The target is Beta-Ig-H3/fasciclin from Chroococcidiopsis thermalis.

Target sequence: MGRNSNVSQTTPNTQTPQTSGTTAANNLVAVATSNQSFSTLTSLLKATGLAESLQKRGPYTVFAPTNEAFAALPQGILKKLQQPENSEVLMQILMYHLVPGQQTAKQLSAGELETLADRPVNIQIDPNGNQISVNDARVIQSNIQASNGIIHAVNEVLLPPNLDLSQLQ

Starting binder sequence: LDLYEKLIKKFSPEQKRRFLKRIRKMDRIYRRFIRKQRKYFPGSGGDDDEDLEEEEREWEKRQERYLELLEQ

Co-folded model of the target and the binder:
Amino acid sequence: MGRNSNVSQTTPNTQTPQTSGTTAANNLVAVATSNQSFSTLTSLLKATGLAESLQKRGPYTVFAPTNEAFAALPQGILKKLQQPENSEVLMQILMYHLVPGQQTAKQLSAGELETLADRPVNIQIDPNGNQISVNDARVIQSNIQASNGIIHAVNEVLLPPNLDLSQLQ
Amino acid sequence: LDLYEKLIKKFSPEQKRRFLKRIRKMDRIYRRFIRKQRKYFPGSGGDDDEDLEEEEREWEKRQERYLELLEQ
Repeated sequence: MGRNSNVSQTTPNTQTPQTSGTTAANNLVAVATSNQSFSTLTSLLKATGLAESLQKRGPYTVFAPTNEAFAALPQGILKKLQQPENSEVLMQILMYHLVPGQQTAKQLSAGELETLADRPVNIQIDPNGNQISVNDARVIQSNIQASNGIIHAVNEVLLPPNLDLSQLQ
Repeated sequence: LDLYEKLIKKFSPEQKRRFLKRIRKMDRIYRRFIRKQRKYFPGSGGDDDEDLEEEEREWEKRQERYLELLEQ
């Protein structure tokens, strides 16, 4: 005890004693894993090795497809993406959902937004500001906070426009 | 739980050949991902550099493990 006894009371709260275990436990992967709607996404991030960066680095904005979004892929596509021989394609798809920097729903602007893949996504915001679209997908729940970024749930998997799904075998 | 490892152990010779053709692309994609992380998160501190090197080492261990399984 007496941790701050040799530090004057004038030290600003550079270390806010937020429940530090909660902060570490609230990284993007932990937040996504605690929500059953993202179980497919988290499984794929772990299988490809991309989850480690989302646990340790940031900030990121993640456009997170729900399990229903993955189920909406053409029949058989998800099963093929889960095979190791298609991992290169899966990695490109997953990286397309990752945006460097933290952007809340209010901070998103219409237009192109760079991703960690080779292509940007296109953000559309309806005139009333009520709906945000990412390419053809709709944001269905925004501003899910994590310690190293923010998650926006989307109703469709984002597919890079130059990706050749015919190579899945 | 390494899902790919379990699946690769059951690969047919044709599946092994197909994966061998793609494993270098997978590595290239990962290296590009790492390069982008360095671009977007530069100079965040020595701890970040050490963590990134450890992630690269873990990736290399994954690739070596997959190659060993493909030789069986």

All structures and binding effects here, however plausible, are predictions rather than measurements.

## Mutant 1

Q: What happens when the binder changes Lys10 to Asn, Phe19 to Ile and Tyr40 to Arg?

A: Computed binding goes down sharply, so the starting binder remains the parent sequence. The mutant has no reliable bound structure. Removing two rings may be responsible: Phe19 lay against target Pro84 and Glu85, and Tyr40 against target Pro100 and Leu116.

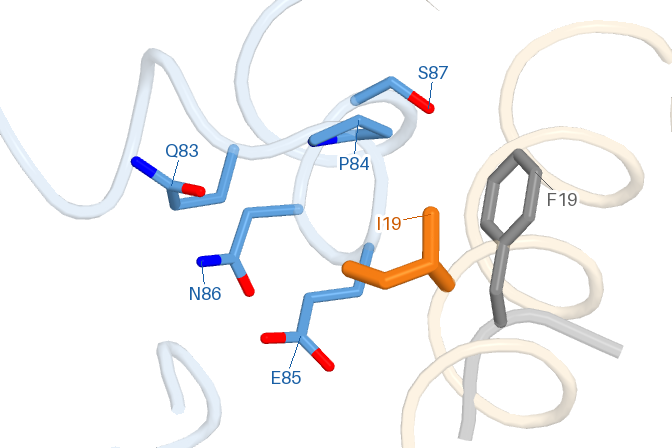
Phe19 to Ile, overlaid on the parent's pose near target Pro84 and Glu85, with the old side chain gray, the new orange and target residues blue. Throughout, dashed lines are the polar contacts of just the one model drawn; some don't hold up in repeat predictions, and the text doesn't count them.

## Mutant 2

Q: How does the binder fare with Tyr30 to Gln, Tyr40 to Ala and Phe41 to Tyr?

A: It ranks far lower and is dropped. Its placement is uncertain, but glutamine and alanine plausibly give up the packing of Tyr30 on target Met91 and Tyr40 on target Pro100 and Leu116.

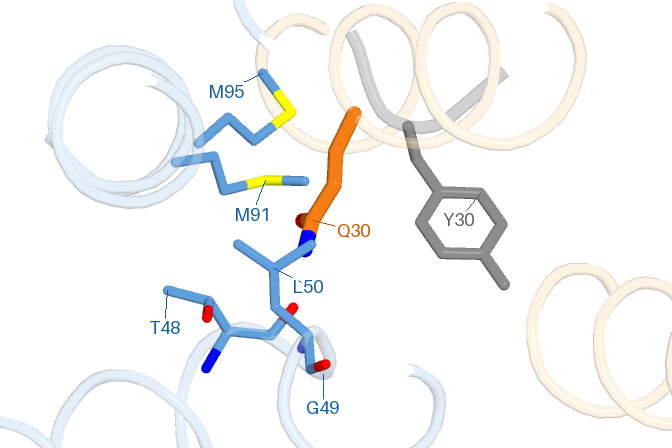
Tyr30 to Gln, overlaid on the parent's pose near target Leu50 and Met91.

## Mutant 3

Q: What about Phe19 to Arg, Phe33 to Met and Gln37 to Thr?

A: These changes are predicted to weaken binding greatly and are discarded. No dependable complex emerges. They put at risk Phe33's packing against target Leu50, Met95 and Leu116, and Gln37's hydrogen bonds to target Ser53 and Tyr60.

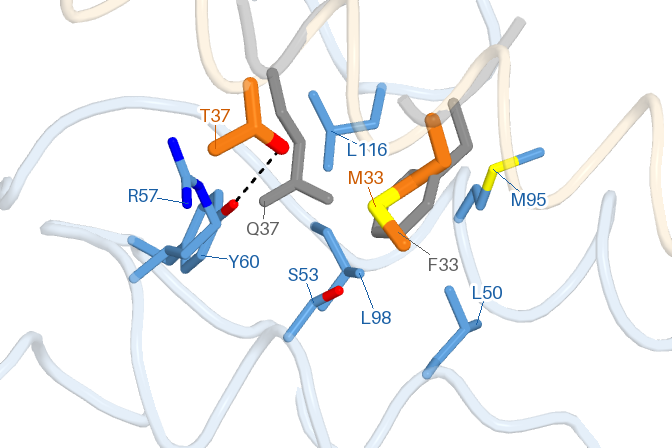
Phe33 to Met and Gln37 to Thr, with target Ser53, Tyr60 and Met95.

## Mutant 4

Q: What do Gln15 to Tyr and Phe19 to Val do?

A: The mutant scores far below the parent sequence, which stays. Its position is unresolved. Gln15 only grazed target Glu85, so losing the ring against target Pro84 seems the likelier cause.

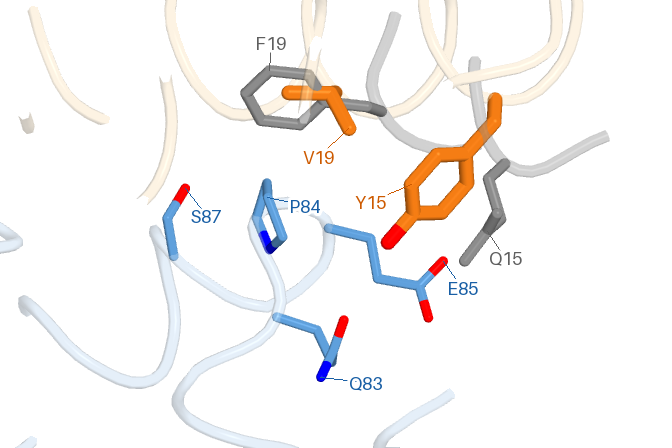
Phe19 to Val and Gln15 to Tyr, beside target Pro84 and Glu85.

## Mutant 5

Q: How do Tyr4 to Glu, Gln37 to Met and Asp48 to Glu affect the binder?

A: They are computed to be strongly unfavorable and are not kept. Without a trustworthy pose the cause is unclear, though glutamate may poorly replace Tyr4's ring against target Ala47, Thr48, Pro84 and Ser87.

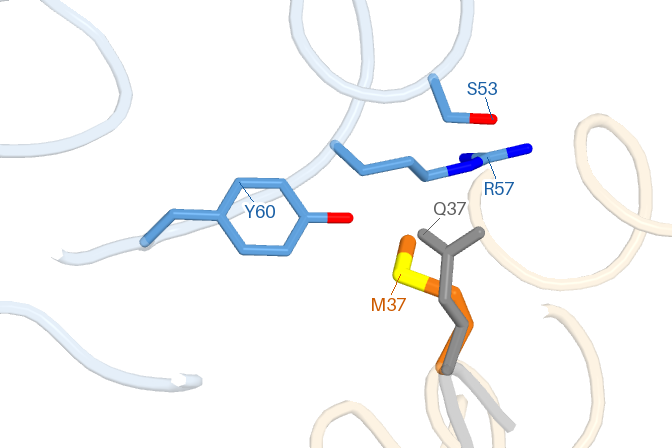
Gln37 to Met, with target Ser53, Arg57 and Tyr60.

## Mutant 6

Q: What follows from Ile29 to Phe and Tyr40 to Phe?

A: The mutant ranks lower and is set aside. Phe40 preserves the tyrosine's contacts, whereas Phe29 keeps target Glu88 and Gln92 but loses Met91 and Met95. Isoleucine probably fits those methionines better. Binder Lys36 also trades hydrogen bonds to the target backbone for a salt bridge with target Asp118.

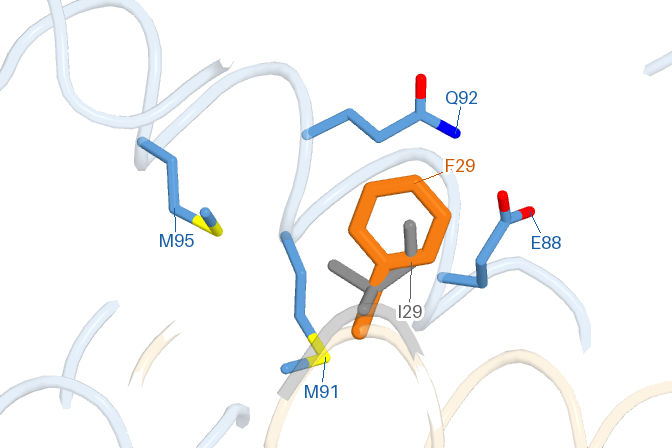
Ile29 to Phe, among target Glu88, Met91, Gln92 and Met95.

## Mutant 7

Q: Where do Phe33 to Leu and Gln37 to Asp leave the design?

A: It ranks about the same, so the parent sequence stays. Leu33 retains target Met95 and Leu116 but loses Leu50 and Ser53. Asp37 hydrogen-bonds to target Tyr60 and exchanges the Ser53 bond for a salt bridge with Arg57. New charge pairing may offset the reduced packing.

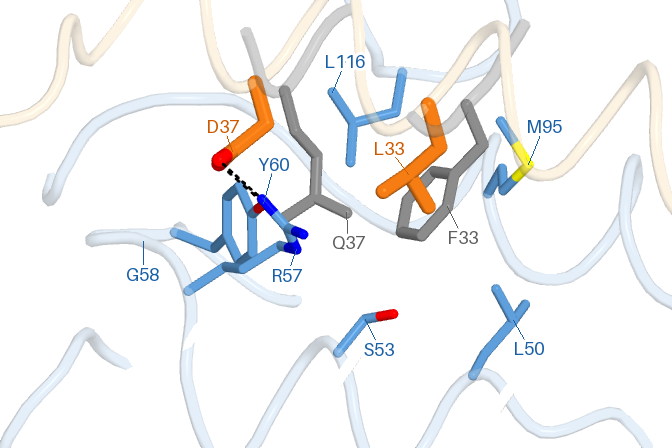
Phe33 to Leu and Gln37 to Asp, with target Arg57, Tyr60 and Met95.

## Mutant 8

Q: What is the effect of Leu52 to Gln and Arg62 to Ser in the binder?

A: Computed binding goes down steeply, and neither is kept. Gln52 merely brushes target Arg57, where leucine packed. Ser62 loses arginine's hydrogen bonds to the backbone of target Lys46 and Ala47, presumably because it is too short.

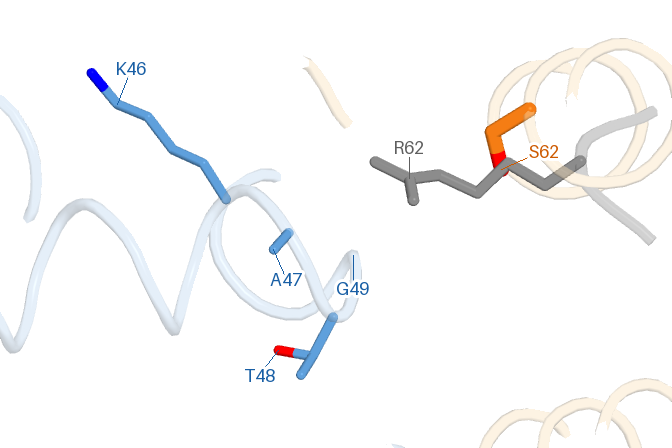
Arg62 to Ser, near target Lys46 and Ala47.

## Mutant 9

Q: How does a binder with Leu7 to Phe and Met26 to Gln compare?

A: It scores below the parent sequence and is dropped. Phe7 keeps target Pro84 and adds Gln83, while Gln26 gains a hydrogen bond to target Ser87 but leaves Met91. That lost nonpolar contact may matter, though neither change is tested alone.

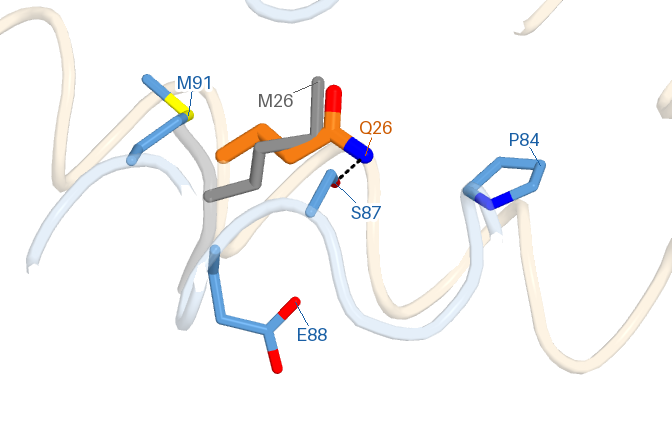
Met26 to Gln, beside target Ser87 and Met91.

## Mutant 10

Q: What comes of Arg22 to His and Gln37 to His?

A: Computed binding is essentially unchanged, and the parent sequence stays. His22 keeps the hydrogen bond to target Glu85, loses Gln167 and adds Glu88 and Gln169. His37 bonds to target Tyr60 but no longer Ser53. These polar exchanges appear to balance out.

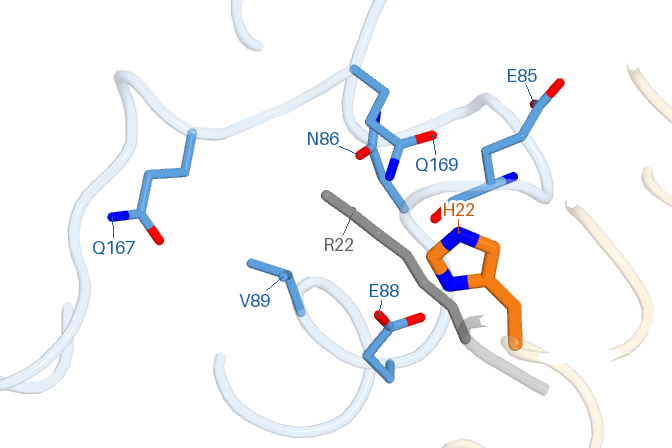
Arg22 to His, with target Glu85, Glu88, Gln167 and Gln169.

## Mutant 11

Q: What if the changes are Ile8 to Tyr and Arg22 to Lys?

A: The mutant ranks much lower and is discarded. It cannot be placed reliably. Tyrosine may crowd target Pro84, or lysine may fail to reproduce arginine's hydrogen bonds to the backbone of target Glu85 and Gln167.

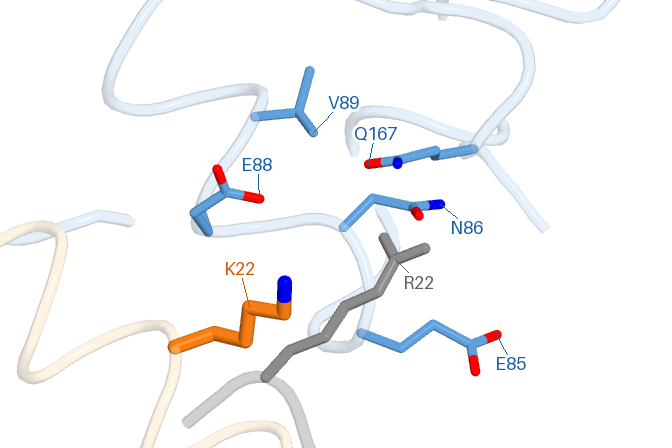
Arg22 to Lys, overlaid on the parent's pose near target Glu85 and Gln167.

## Mutant 12

Q: How do Arg22 to Gln, Met26 to Val and Phe33 to Tyr fare together?

A: They are predicted to weaken binding severely and are left behind. The bound arrangement is uncertain. Valine may fall short of target Met91, and tyrosine's hydroxyl may sit poorly among target Leu50, Met95 and Leu116.

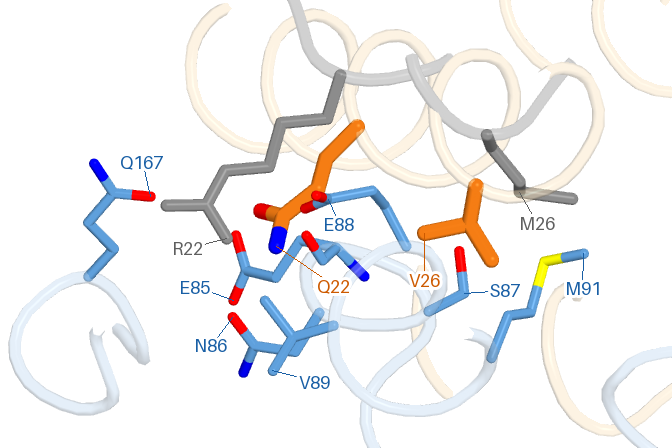
Arg22 to Gln and Met26 to Val, overlaid on the parent's pose near target Glu85 and Met91.

## Mutant 13

Q: What do Tyr40 to Met, Leu52 to Arg and Tyr66 to Leu do to the binder?

A: It scores far below the parent sequence, which is retained. No convincing pose is found. Possible causes are losing the ring against target Pro100 and Leu116, and bringing positive Arg52 near target Arg57.

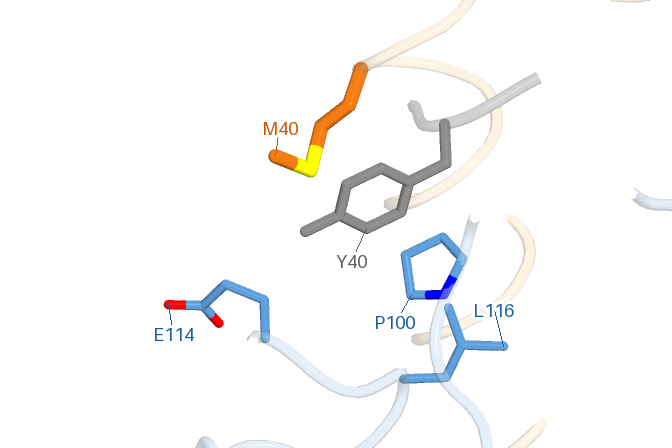
Tyr40 to Met, overlaid on the parent's pose near target Pro100 and Leu116.

## Mutant 14

Q: What results from Phe19 to His and Asp48 to Ile?

A: The pair is computed to be unfavorable and is dropped. His19 still meets target Pro84 but loses Glu85, and Ile48 removes a negative charge that grazed target Arg57. These small contact differences do not settle the cause.

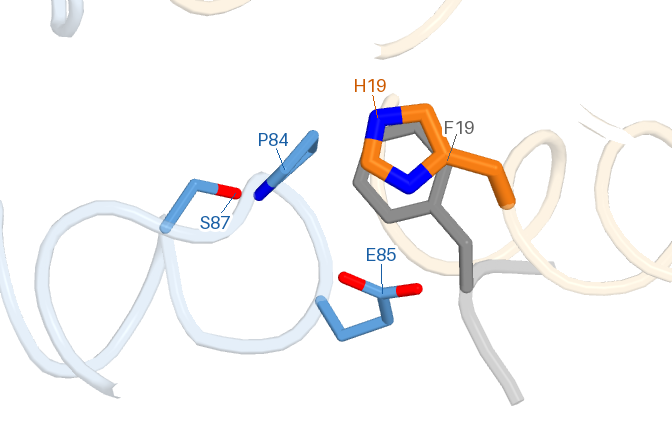
Phe19 to His, beside target Pro84 and Glu85.

## Mutant 15

Q: How does the binder respond to Asp47 to Ser and Glu55 to Leu?

A: Computed binding goes up, and this mutant becomes the parent sequence. Binder position 47 has no stable target contact before or after. Glu55 hydrogen-bonded to target Ser53 and paired with Arg57; Leu55 instead packs against both and target Glu52. Packing may be worth more here than polar bonds that compete with water. Elsewhere, binder Tyr30 and Phe33 reach target Leu50 and Leu98 respectively, and binder Glu54 forms a salt bridge with target Lys56.

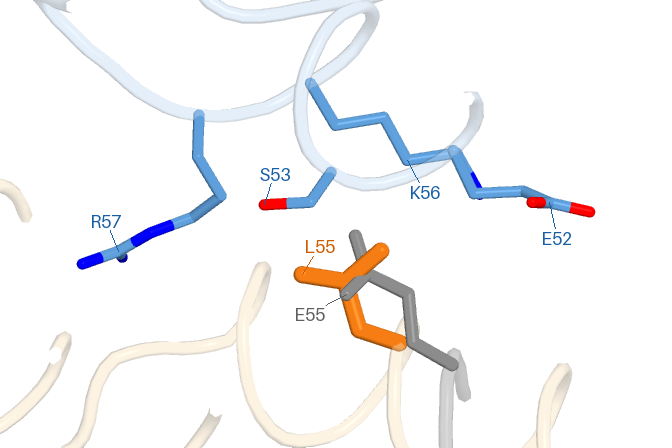
Glu55 to Leu, with target Glu52, Ser53, Lys56 and Arg57.

## Mutant 16

Q: What happens with Arg22 to Ser, Met26 to Gln and Gln37 to Leu?

A: They are predicted to strengthen binding, and all three enter the parent sequence. Ser22 hydrogen-bonds to target Glu88, with which arginine made a salt bridge in mutant 15. Gln26 lies against target Ser87, Glu88 and, unlike in mutant 9, Met91. Leu37 gives up hydrogen bonds to target Ser53 and Tyr60 but packs between Tyr60 and Leu116, plausibly extending the nonpolar patch. Binder Tyr4 and Arg18 also gain hydrogen bonds to the target. No single change can be credited.

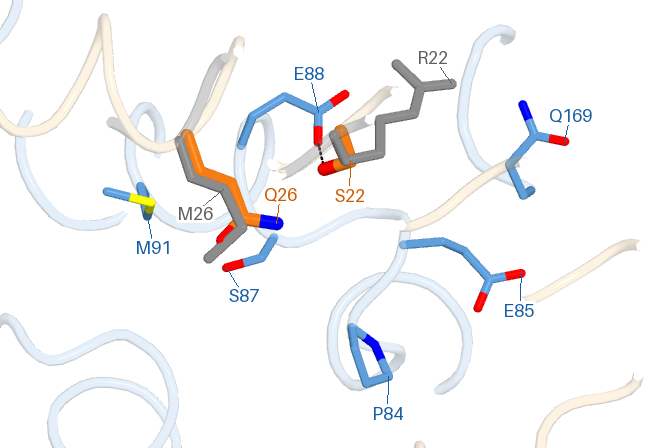
Met26 to Gln and Arg22 to Ser, with target Ser87, Glu88 and Met91.

## Mutant 17

Q: What about Asp51 to Ala, Leu55 to Trp and Arg62 to Gln?

A: This mutant ranks far below the parent sequence and is not kept. Ala51 loses the salt bridge to target Arg57, and Trp55 shifts from target Glu52 to Arg57. Gln62 loses the backbone hydrogen bonds to target Lys46 and Ala47, echoing mutant 8 and suggesting that they matter. Binder Lys36 also loses its salt bridge with target Asp118.

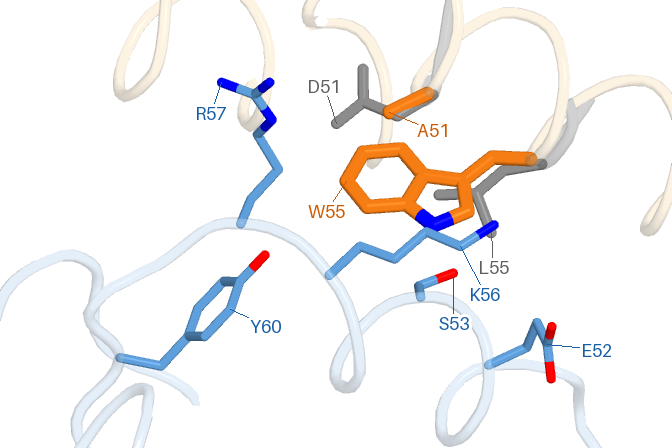
Leu55 to Trp and Asp51 to Ala, near target Glu52, Lys56 and Arg57.

## What the predictions favor

Mutant 16 is the best overall and ranks far above the start, carrying Arg22 to Ser, Met26 to Gln, Gln37 to Leu, Asp47 to Ser and Glu55 to Leu.

Final binder sequence: LDLYEKLIKKFSPEQKRRFLKSIRKQDRIYRRFIRKLRKYFPGSGGSDDEDLEELEREWEKRQERYLELLEQ

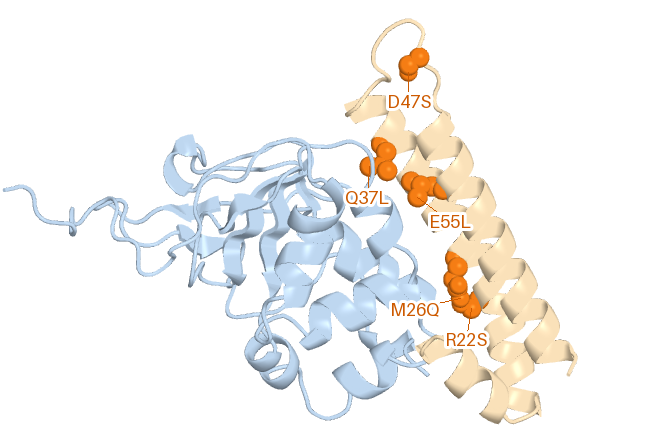
The final complex, with the target pale blue, the binder pale orange and side chains that differ from the start as orange spheres.

Every mutant combines changes, so preferences at single positions are inferences. The predictions favor a nonpolar face on the binder's second helix: Ile29, Tyr30, Phe33 and Leu37 covering target Leu50, Tyr60, Met91, Met95 and Leu116. Rings flank it, with binder Tyr4 and Phe19 on target Pro84, and binder Tyr40 and Phe41 on target Pro100. Leucine is favored at binder position 55, against target Glu52, Ser53 and Lys56.

Around this core, the predictions favor polar partners: binder Arg62 reaching the backbone of target Lys46 and Ala47, acidic groups near target Arg57, and basic ones near target Asp118. Binder Ser22 and Gln26 suit the surface around target Glu88, at least together with Leu37.

The combinations to avoid, on these predictions, are those that replace binder Tyr4 or Phe19, remove the ring at position 40, shorten Arg62, put a polar residue in place of Leu52, or give up packing against target Met91.